# Fitting a minibinder to an RCK C-terminal domain

A lone phenylalanine lies among the aliphatic side chains of a β-sheet, with a helix alongside and charged residues around the rim. This is the binding site on the target, an RCK C-terminal domain-containing protein from Caldisericum exile.

Target sequence: MGVRTANRITSANILDYIENSPEIDLLEYKIIHKDLTGKTLLELALRKRFGVSVIATRRGEDLIVSPSAQEKFLEGDVIFIIGRTENSFAFKEALEK

Starting binder, a helical protein of 63 residues: SYIKELKKELRKNPKAYEKFYEKILRTLKEDGIDKALDEILDKVFKDEPESAKEEWKEKIANQ

All structures here are computed, and every effect on binding is a judgement drawn from the modelled interface, with nothing measured. Each trial edits the reference, meaning the best binder so far, and is compared with it. Edits carry forward only where stated.

## Helices 1 and 2 against the target's helix and sheet

Trial 1. What follows from K7→L in binder helix 1 and K15→I in helix 2?

Result: A large predicted loss, with no reliable placement of the binder. K7 lies against target L15 and forms salt bridges with D16 and E19, which leucine cannot do. K15 has no stable contact, so the lost charge at position 7 is the likelier cause, though it is not isolated.

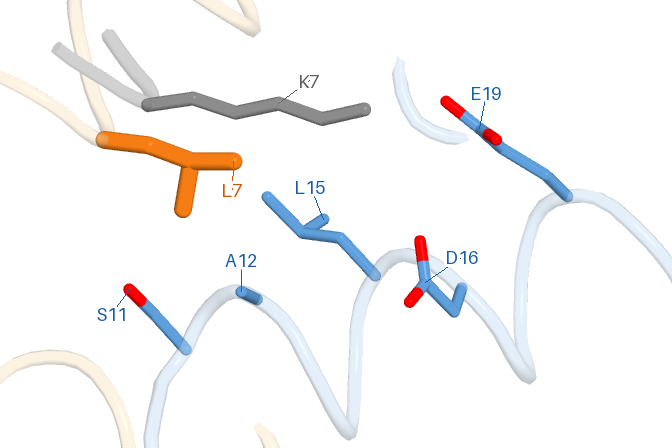
K7→L near target L15, D16 and E19, with the old side chain gray, the new one orange and target residues blue. Each close-up shows one of several predicted models, with close polar atoms joined by dashes; the description keeps to bonds found in a majority of the models.

Trial 2. How does Y21→H, in the middle of helix 2, fare?

Result: Predicted binding is much weaker. Binder Y21 rests against target T10, S11 and I14 and hydrogen-bonds to the backbone of T10 and S11. The smaller, more polar histidine may cover this patch poorly, but its modelled position is too uncertain to tell.

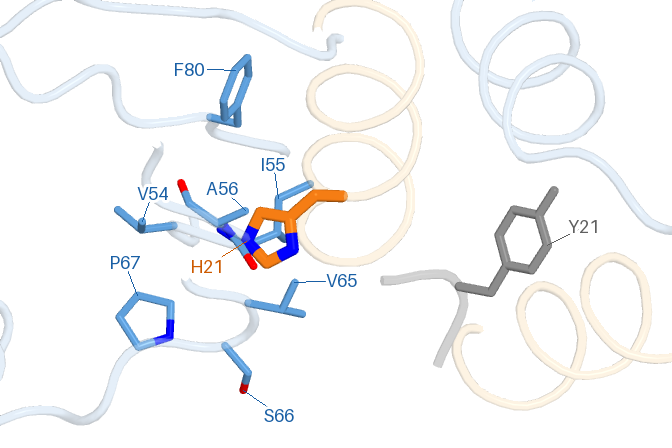
Y21→H, overlaid on the reference pose, with target I55, A56, V65 and F80.

Trial 3. What about Y21→T together with L6→V in helix 1?

Result: Again a large predicted loss, without a dependable pose. Binder L6 normally meets target L63 and F80. Both edits shorten interface side chains and could leave gaps, so neither can be blamed alone.

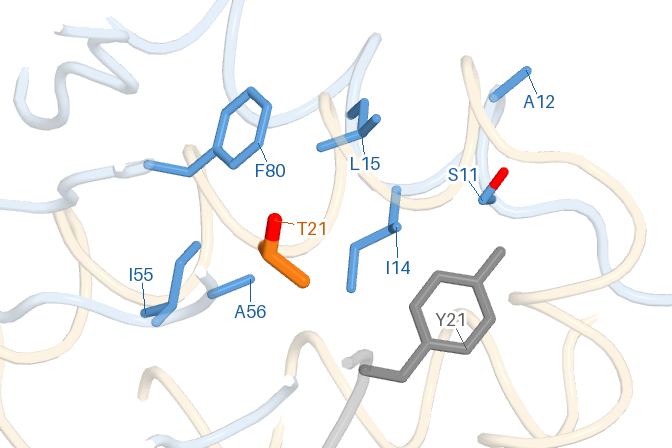
Y21→T, overlaid on the reference pose, with target S11, A12, I14 and L15.

Trial 4. What do Y2→E in helix 1 and I24→V in helix 2 do?

Result: The design is predicted to bind more tightly, and both edits enter the reference. Binder E2 keeps the tyrosine's packing against target E28, V78 and F80 and adds a salt bridge to R58. Binder V24 retains target I55 but falls short of I14, I18 and I82 in this model. The new charge pair plausibly helps, although the edits are not separated.

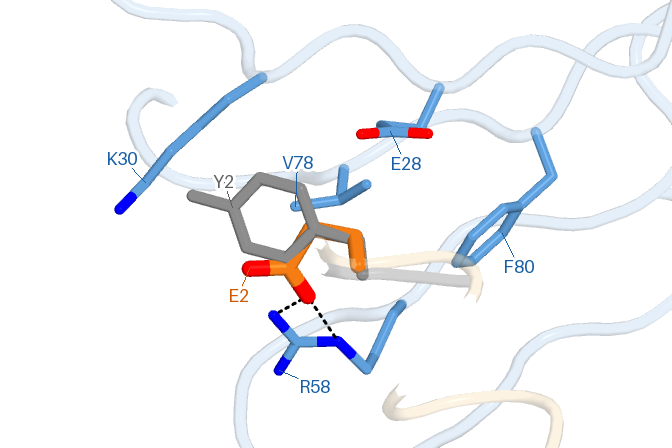
Y2→E beside target E28, R58, V78 and F80.

## The flanks of the hydrophobic patch

Trial 5. How does the binder respond to L25→V in helix 2 and E55→N in helix 4?

Result: Predicted binding is weaker. Binder L25 only grazes target I14, valine loses that touch, and position 55 has no stable contact in either form. Packing shifts elsewhere, but the contacts offer no clear explanation.

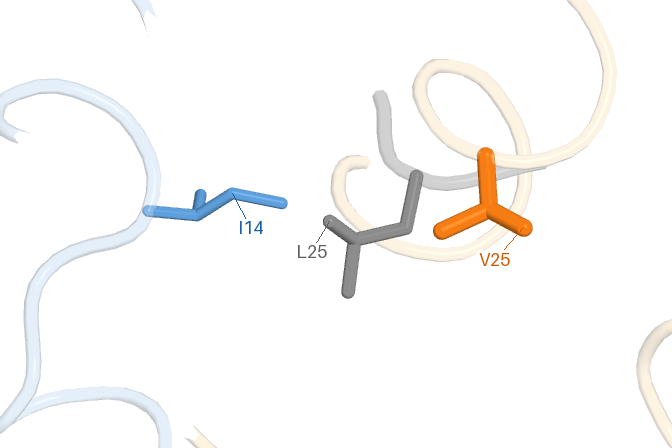
L25→V near target I14.

Trial 6. What comes of E18→D in helix 2 and A36→H in helix 3?

Result: A predicted loss. Binder H36 keeps alanine's contact with target I24 and adds hydrogen bonds to target Y17 and E23, while binder D18 pairs with target R8. However, backbone hydrogen bonds involving target A12 and R84 disappear. The new polar contacts may come at the price of a poorer overall fit.

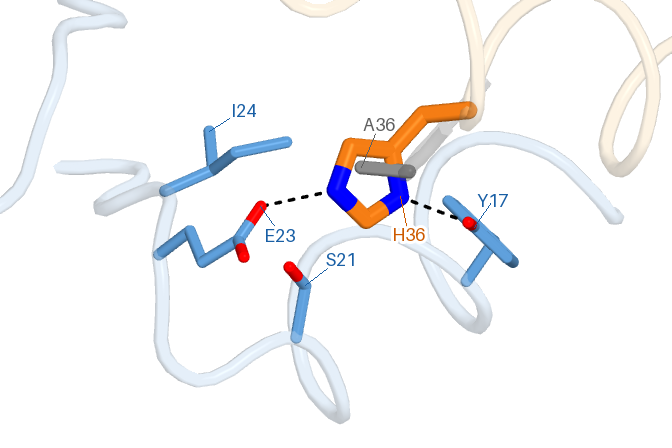
A36→H with target Y17, E23 and I24.

Trial 7. What happens with I3→K in helix 1 and D31→Y at the end of helix 2?

Result: This variant is predicted to bind more weakly. Binder K3 still meets target L26 and L27 but loses isoleucine's packing against E28 and F80. Binder Y31 adds hydrogen bonds to target G51 and S53. Putting a charge on the nonpolar sheet may cost more than those bonds return.

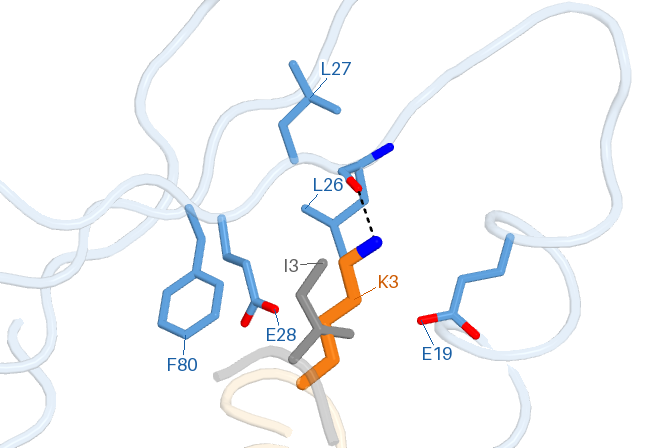
I3→K with target L26, L27, E28 and F80.

## Along the target's helix and its preceding loop

Trial 8. What is the effect of L6→Y alone?

Result: Predicted binding is far weaker, and the binder finds no convincing position. Its L6 nestles among target L15, L63 and F80, a space probably too tight and nonpolar for tyrosine's ring and hydroxyl.

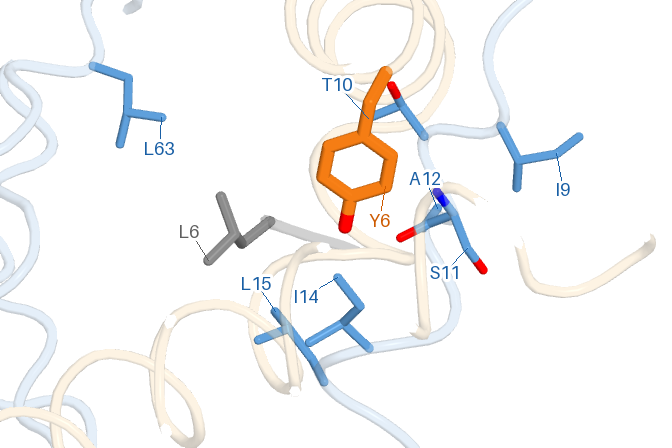
L6→Y, overlaid on the reference pose, with target I14, L15 and L63.

Trial 9. How do E18→V, Y21→D and E55→D fare together?

Result: A large predicted loss, with no trustworthy pose. Of the edited binder residues, only Y21 has stable target contacts. A short, charged aspartate is likely a poor partner for target I14.

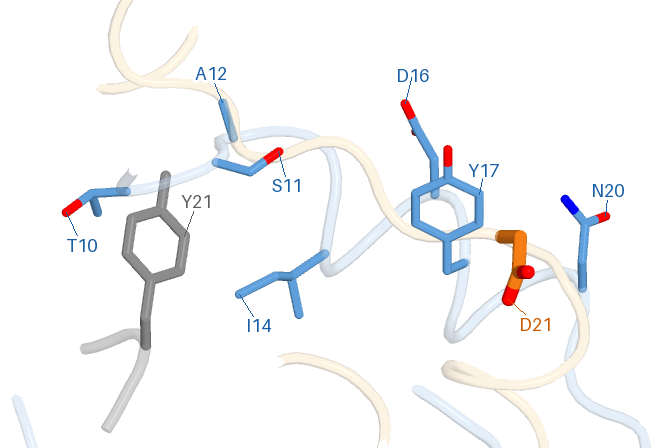
Y21→D, overlaid on the reference pose, with target T10, S11, A12 and I14.

Trial 10. What does L28→I, late in helix 2, change?

Result: Predicted binding is about the same, and the reference keeps leucine. Isoleucine holds on to target I24 and exchanges I82 for I18, apparently an even hydrophobic trade. Target R58 also switches partners, from binder E2 to E9.

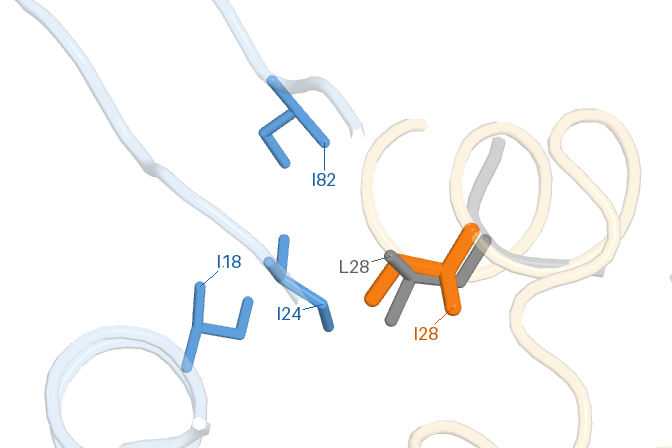
L28→I among target I18, I24 and I82.

Trial 11. What follows from K7→S with E55→D?

Result: The design is predicted to bind more weakly. Binder S7 only brushes target L15 and has no salt bridges to D16 and E19, while position 55 still lacks a stable contact. As in trial 1, this suggests that lysine's length and charge suit the acidic patch.

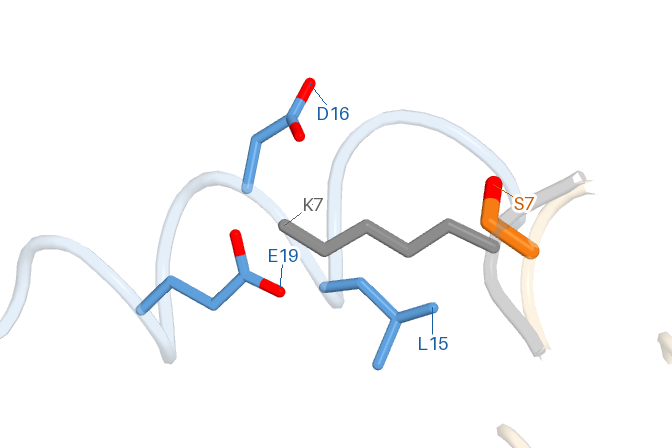
K7→S facing target L15, D16 and E19.

Trial 12. How does Y21→M compare with the reference?

Result: A predicted gain, and M21 is carried forward. Methionine gives up the contacts with target T10, S11 and A12 but keeps I14. Binder Y17 also moves onto target I14, and binder K19 reaches target V65. Tyrosine's hydrogen bond is therefore dispensable in the model. Taken with histidine, threonine and aspartate, this suggests that position 21 needs a sizeable nonpolar surface.

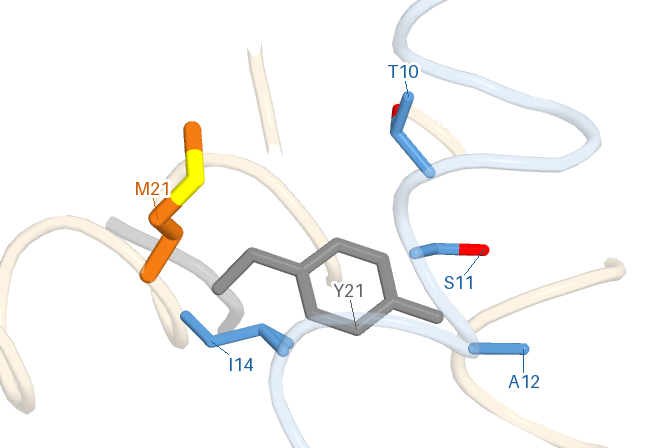
Y21→M beside target T10, S11, A12 and I14.

## Helix 2 across the sheet

Trial 13. What do A16→F, Y17→F and E30→D, all in helix 2, do?

Result: Predicted binding is weaker. Binder F16 covers target L63 and V65, but binder F17 leaves target I14 for T10 and S11. The shorter D30 loses the salt bridge to target R47. Either loss could outweigh the added packing.

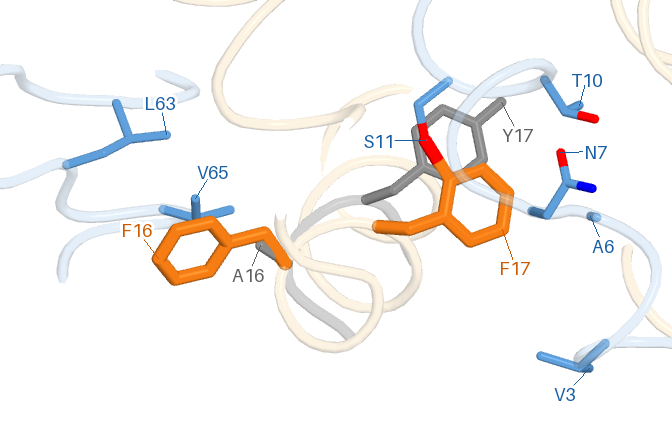
Y17→F and A16→F with target T10, S11, L63 and V65.

Trial 14. What about A16→N with E30→F?

Result: Predicted binding is essentially unchanged, so the reference stands. Binder N16 leans on target V65, and binder F30 replaces the salt bridge to target R47 with packing against it. That charge pair seems replaceable, perhaps provided the side chain still reaches the arginine.

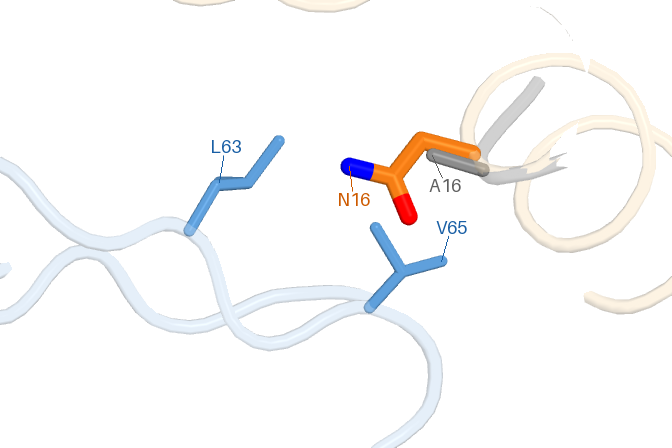
A16→N near target L63 and V65.

Trial 15. What comes of F20→L in helix 2 and V44→L in helix 3?

Result: Predicted binding is stronger, and both edits are kept. Binder L20 retains target L15 and I55 while trading A56 for V65. The longer L44 spans target I14 and Y17, where valine meets only I14. Binder V24 and I40 also gain contact with target I55 and I18, respectively, so the pair may let both helices settle more snugly.

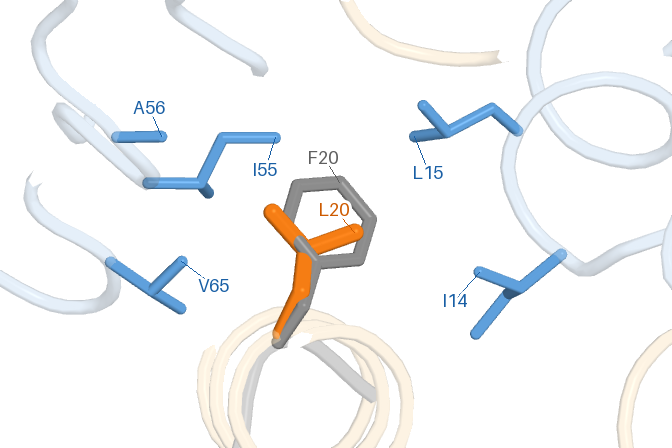
F20→L among target L15, I55, A56 and V65.

## The sheet's edges and the binder's middle loop

Trial 16. How do A16→L and T27→V in helix 2 fare with I33→L in the following loop?

Result: The design is predicted to bind more tightly and becomes the reference. Binder L16 rests on target V65, which alanine scarcely reaches. V27 swaps threonine's hydroxyl for a methyl and meets target S53 as well as I82. Binder L33 keeps target R84 but releases E23 and I24. A more nonpolar helix face may explain the predicted gain, though no edit is tested alone.

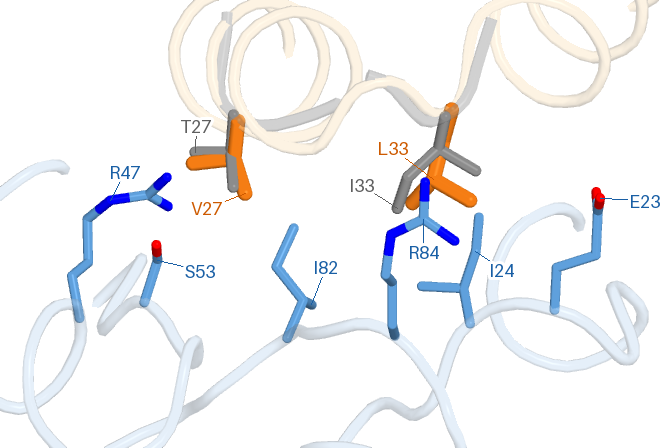
I33→L and T27→V with target E23, I24, S53, I82 and R84.

Trial 17. What happens with L10→S in helix 1, K23→L in helix 2 and L33→Q?

Result: A large predicted loss. Binder S10 exchanges light contact with target L15 and L63 for a hydrogen bond to N13. Binder L23 keeps target I55 and S66, and Q33 adds target I24. Elsewhere, binder V24 and L28 lose target I55 and I18, respectively. The hydrophobic centre may loosen, but these changes hardly explain the size of the effect.

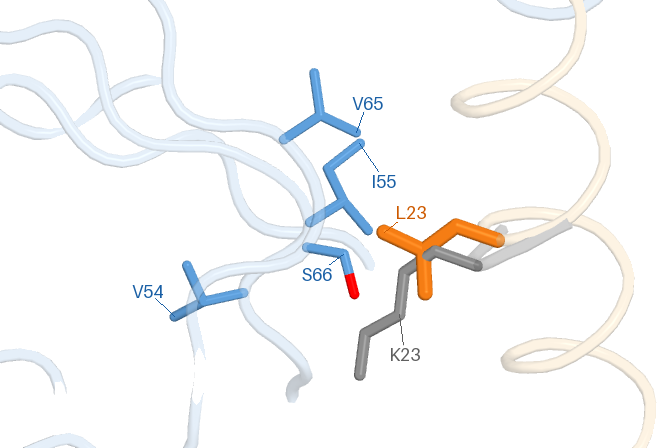
K23→L beside target I55, V65 and S66.

Trial 18. What follows from S1→T and E2→Y at the N-terminus, plus L25→M?

Result: Predicted binding is weaker. Binder Y2 preserves the contacts with target E28, V78 and F80 but forfeits the R58 salt bridge, mirroring trial 4. Position 1 remains marginal, and binder M25 draws back from target I14. Both the missing charge and looser packing may contribute.

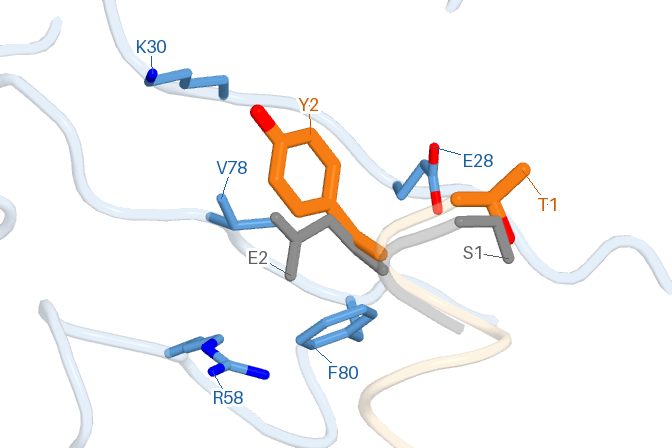
E2→Y and S1→T with target E28, R58, V78 and F80.

Trial 19. How does the binder respond to Y17→F, L28→K and L33→V?

Result: A predicted loss. Lacking a hydroxyl, binder F17 loses the hydrogen bond to the backbone of target I14. Binder K28 turns from target I18 and I24 toward R47, while V33 shifts from target R84 to I24, I82 and G83. The lost bond and a charge in a hydrophobic position are both plausible causes.

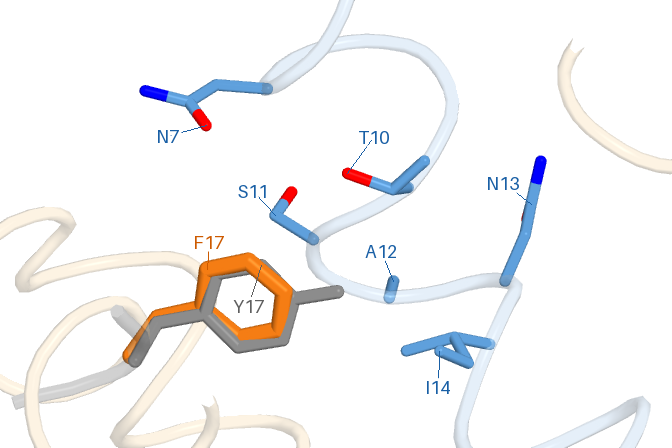
Y17→F near target T10, S11 and I14.

## The whole interface

The best design is that of trial 16, predicted to bind far more tightly than the start. It carries Y2→E, A16→L, F20→L, Y21→M, I24→V, T27→V, I33→L and V44→L.

Final sequence: SEIKELKKELRKNPKLYEKLMEKVLRVLKEDGLDKALDEILDKLFKDEPESAKEEWKEKIANQ

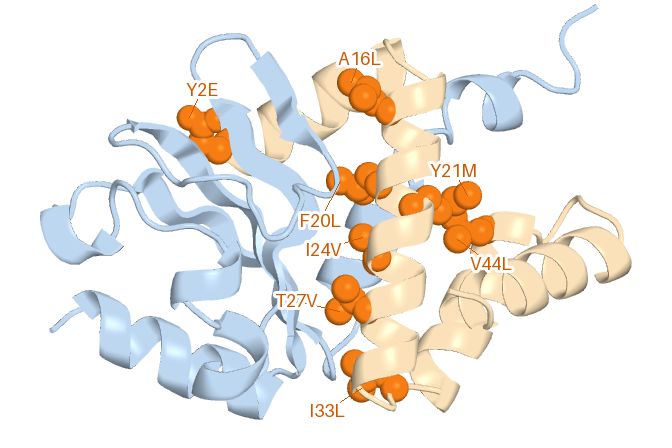
The final complex, with the target pale blue, the binder pale orange and side chains that differ from the start as orange spheres.

The predictions favor a largely aliphatic centre. On binder helix 2, L20, M21, V24, V27 and L28 cover the target patch formed by I14, L15, I18, I24, I55 and I82, while binder L16 extends the cover at target V65. Binder I3 and L6 supply nonpolar side chains around target F80, and binder I40 and L44 do so against target I14 and Y17. Among the retained edits, only M21 is tested on its own.

At the rim, the predictions favor complementary charges: binder K7 opposite target D16 and E19, and an acid such as binder E2 near target R58. They also lean toward tyrosine at binder position 17, while position 30 appears more tolerant.

They argue against small or polar replacements at binder position 21, tyrosine at 6 and removal of the lysine at 7, and more tentatively against lysine at 3 or 28. Extra hydrogen bonds around the edge bring no predicted gain in the variants where existing contacts give way.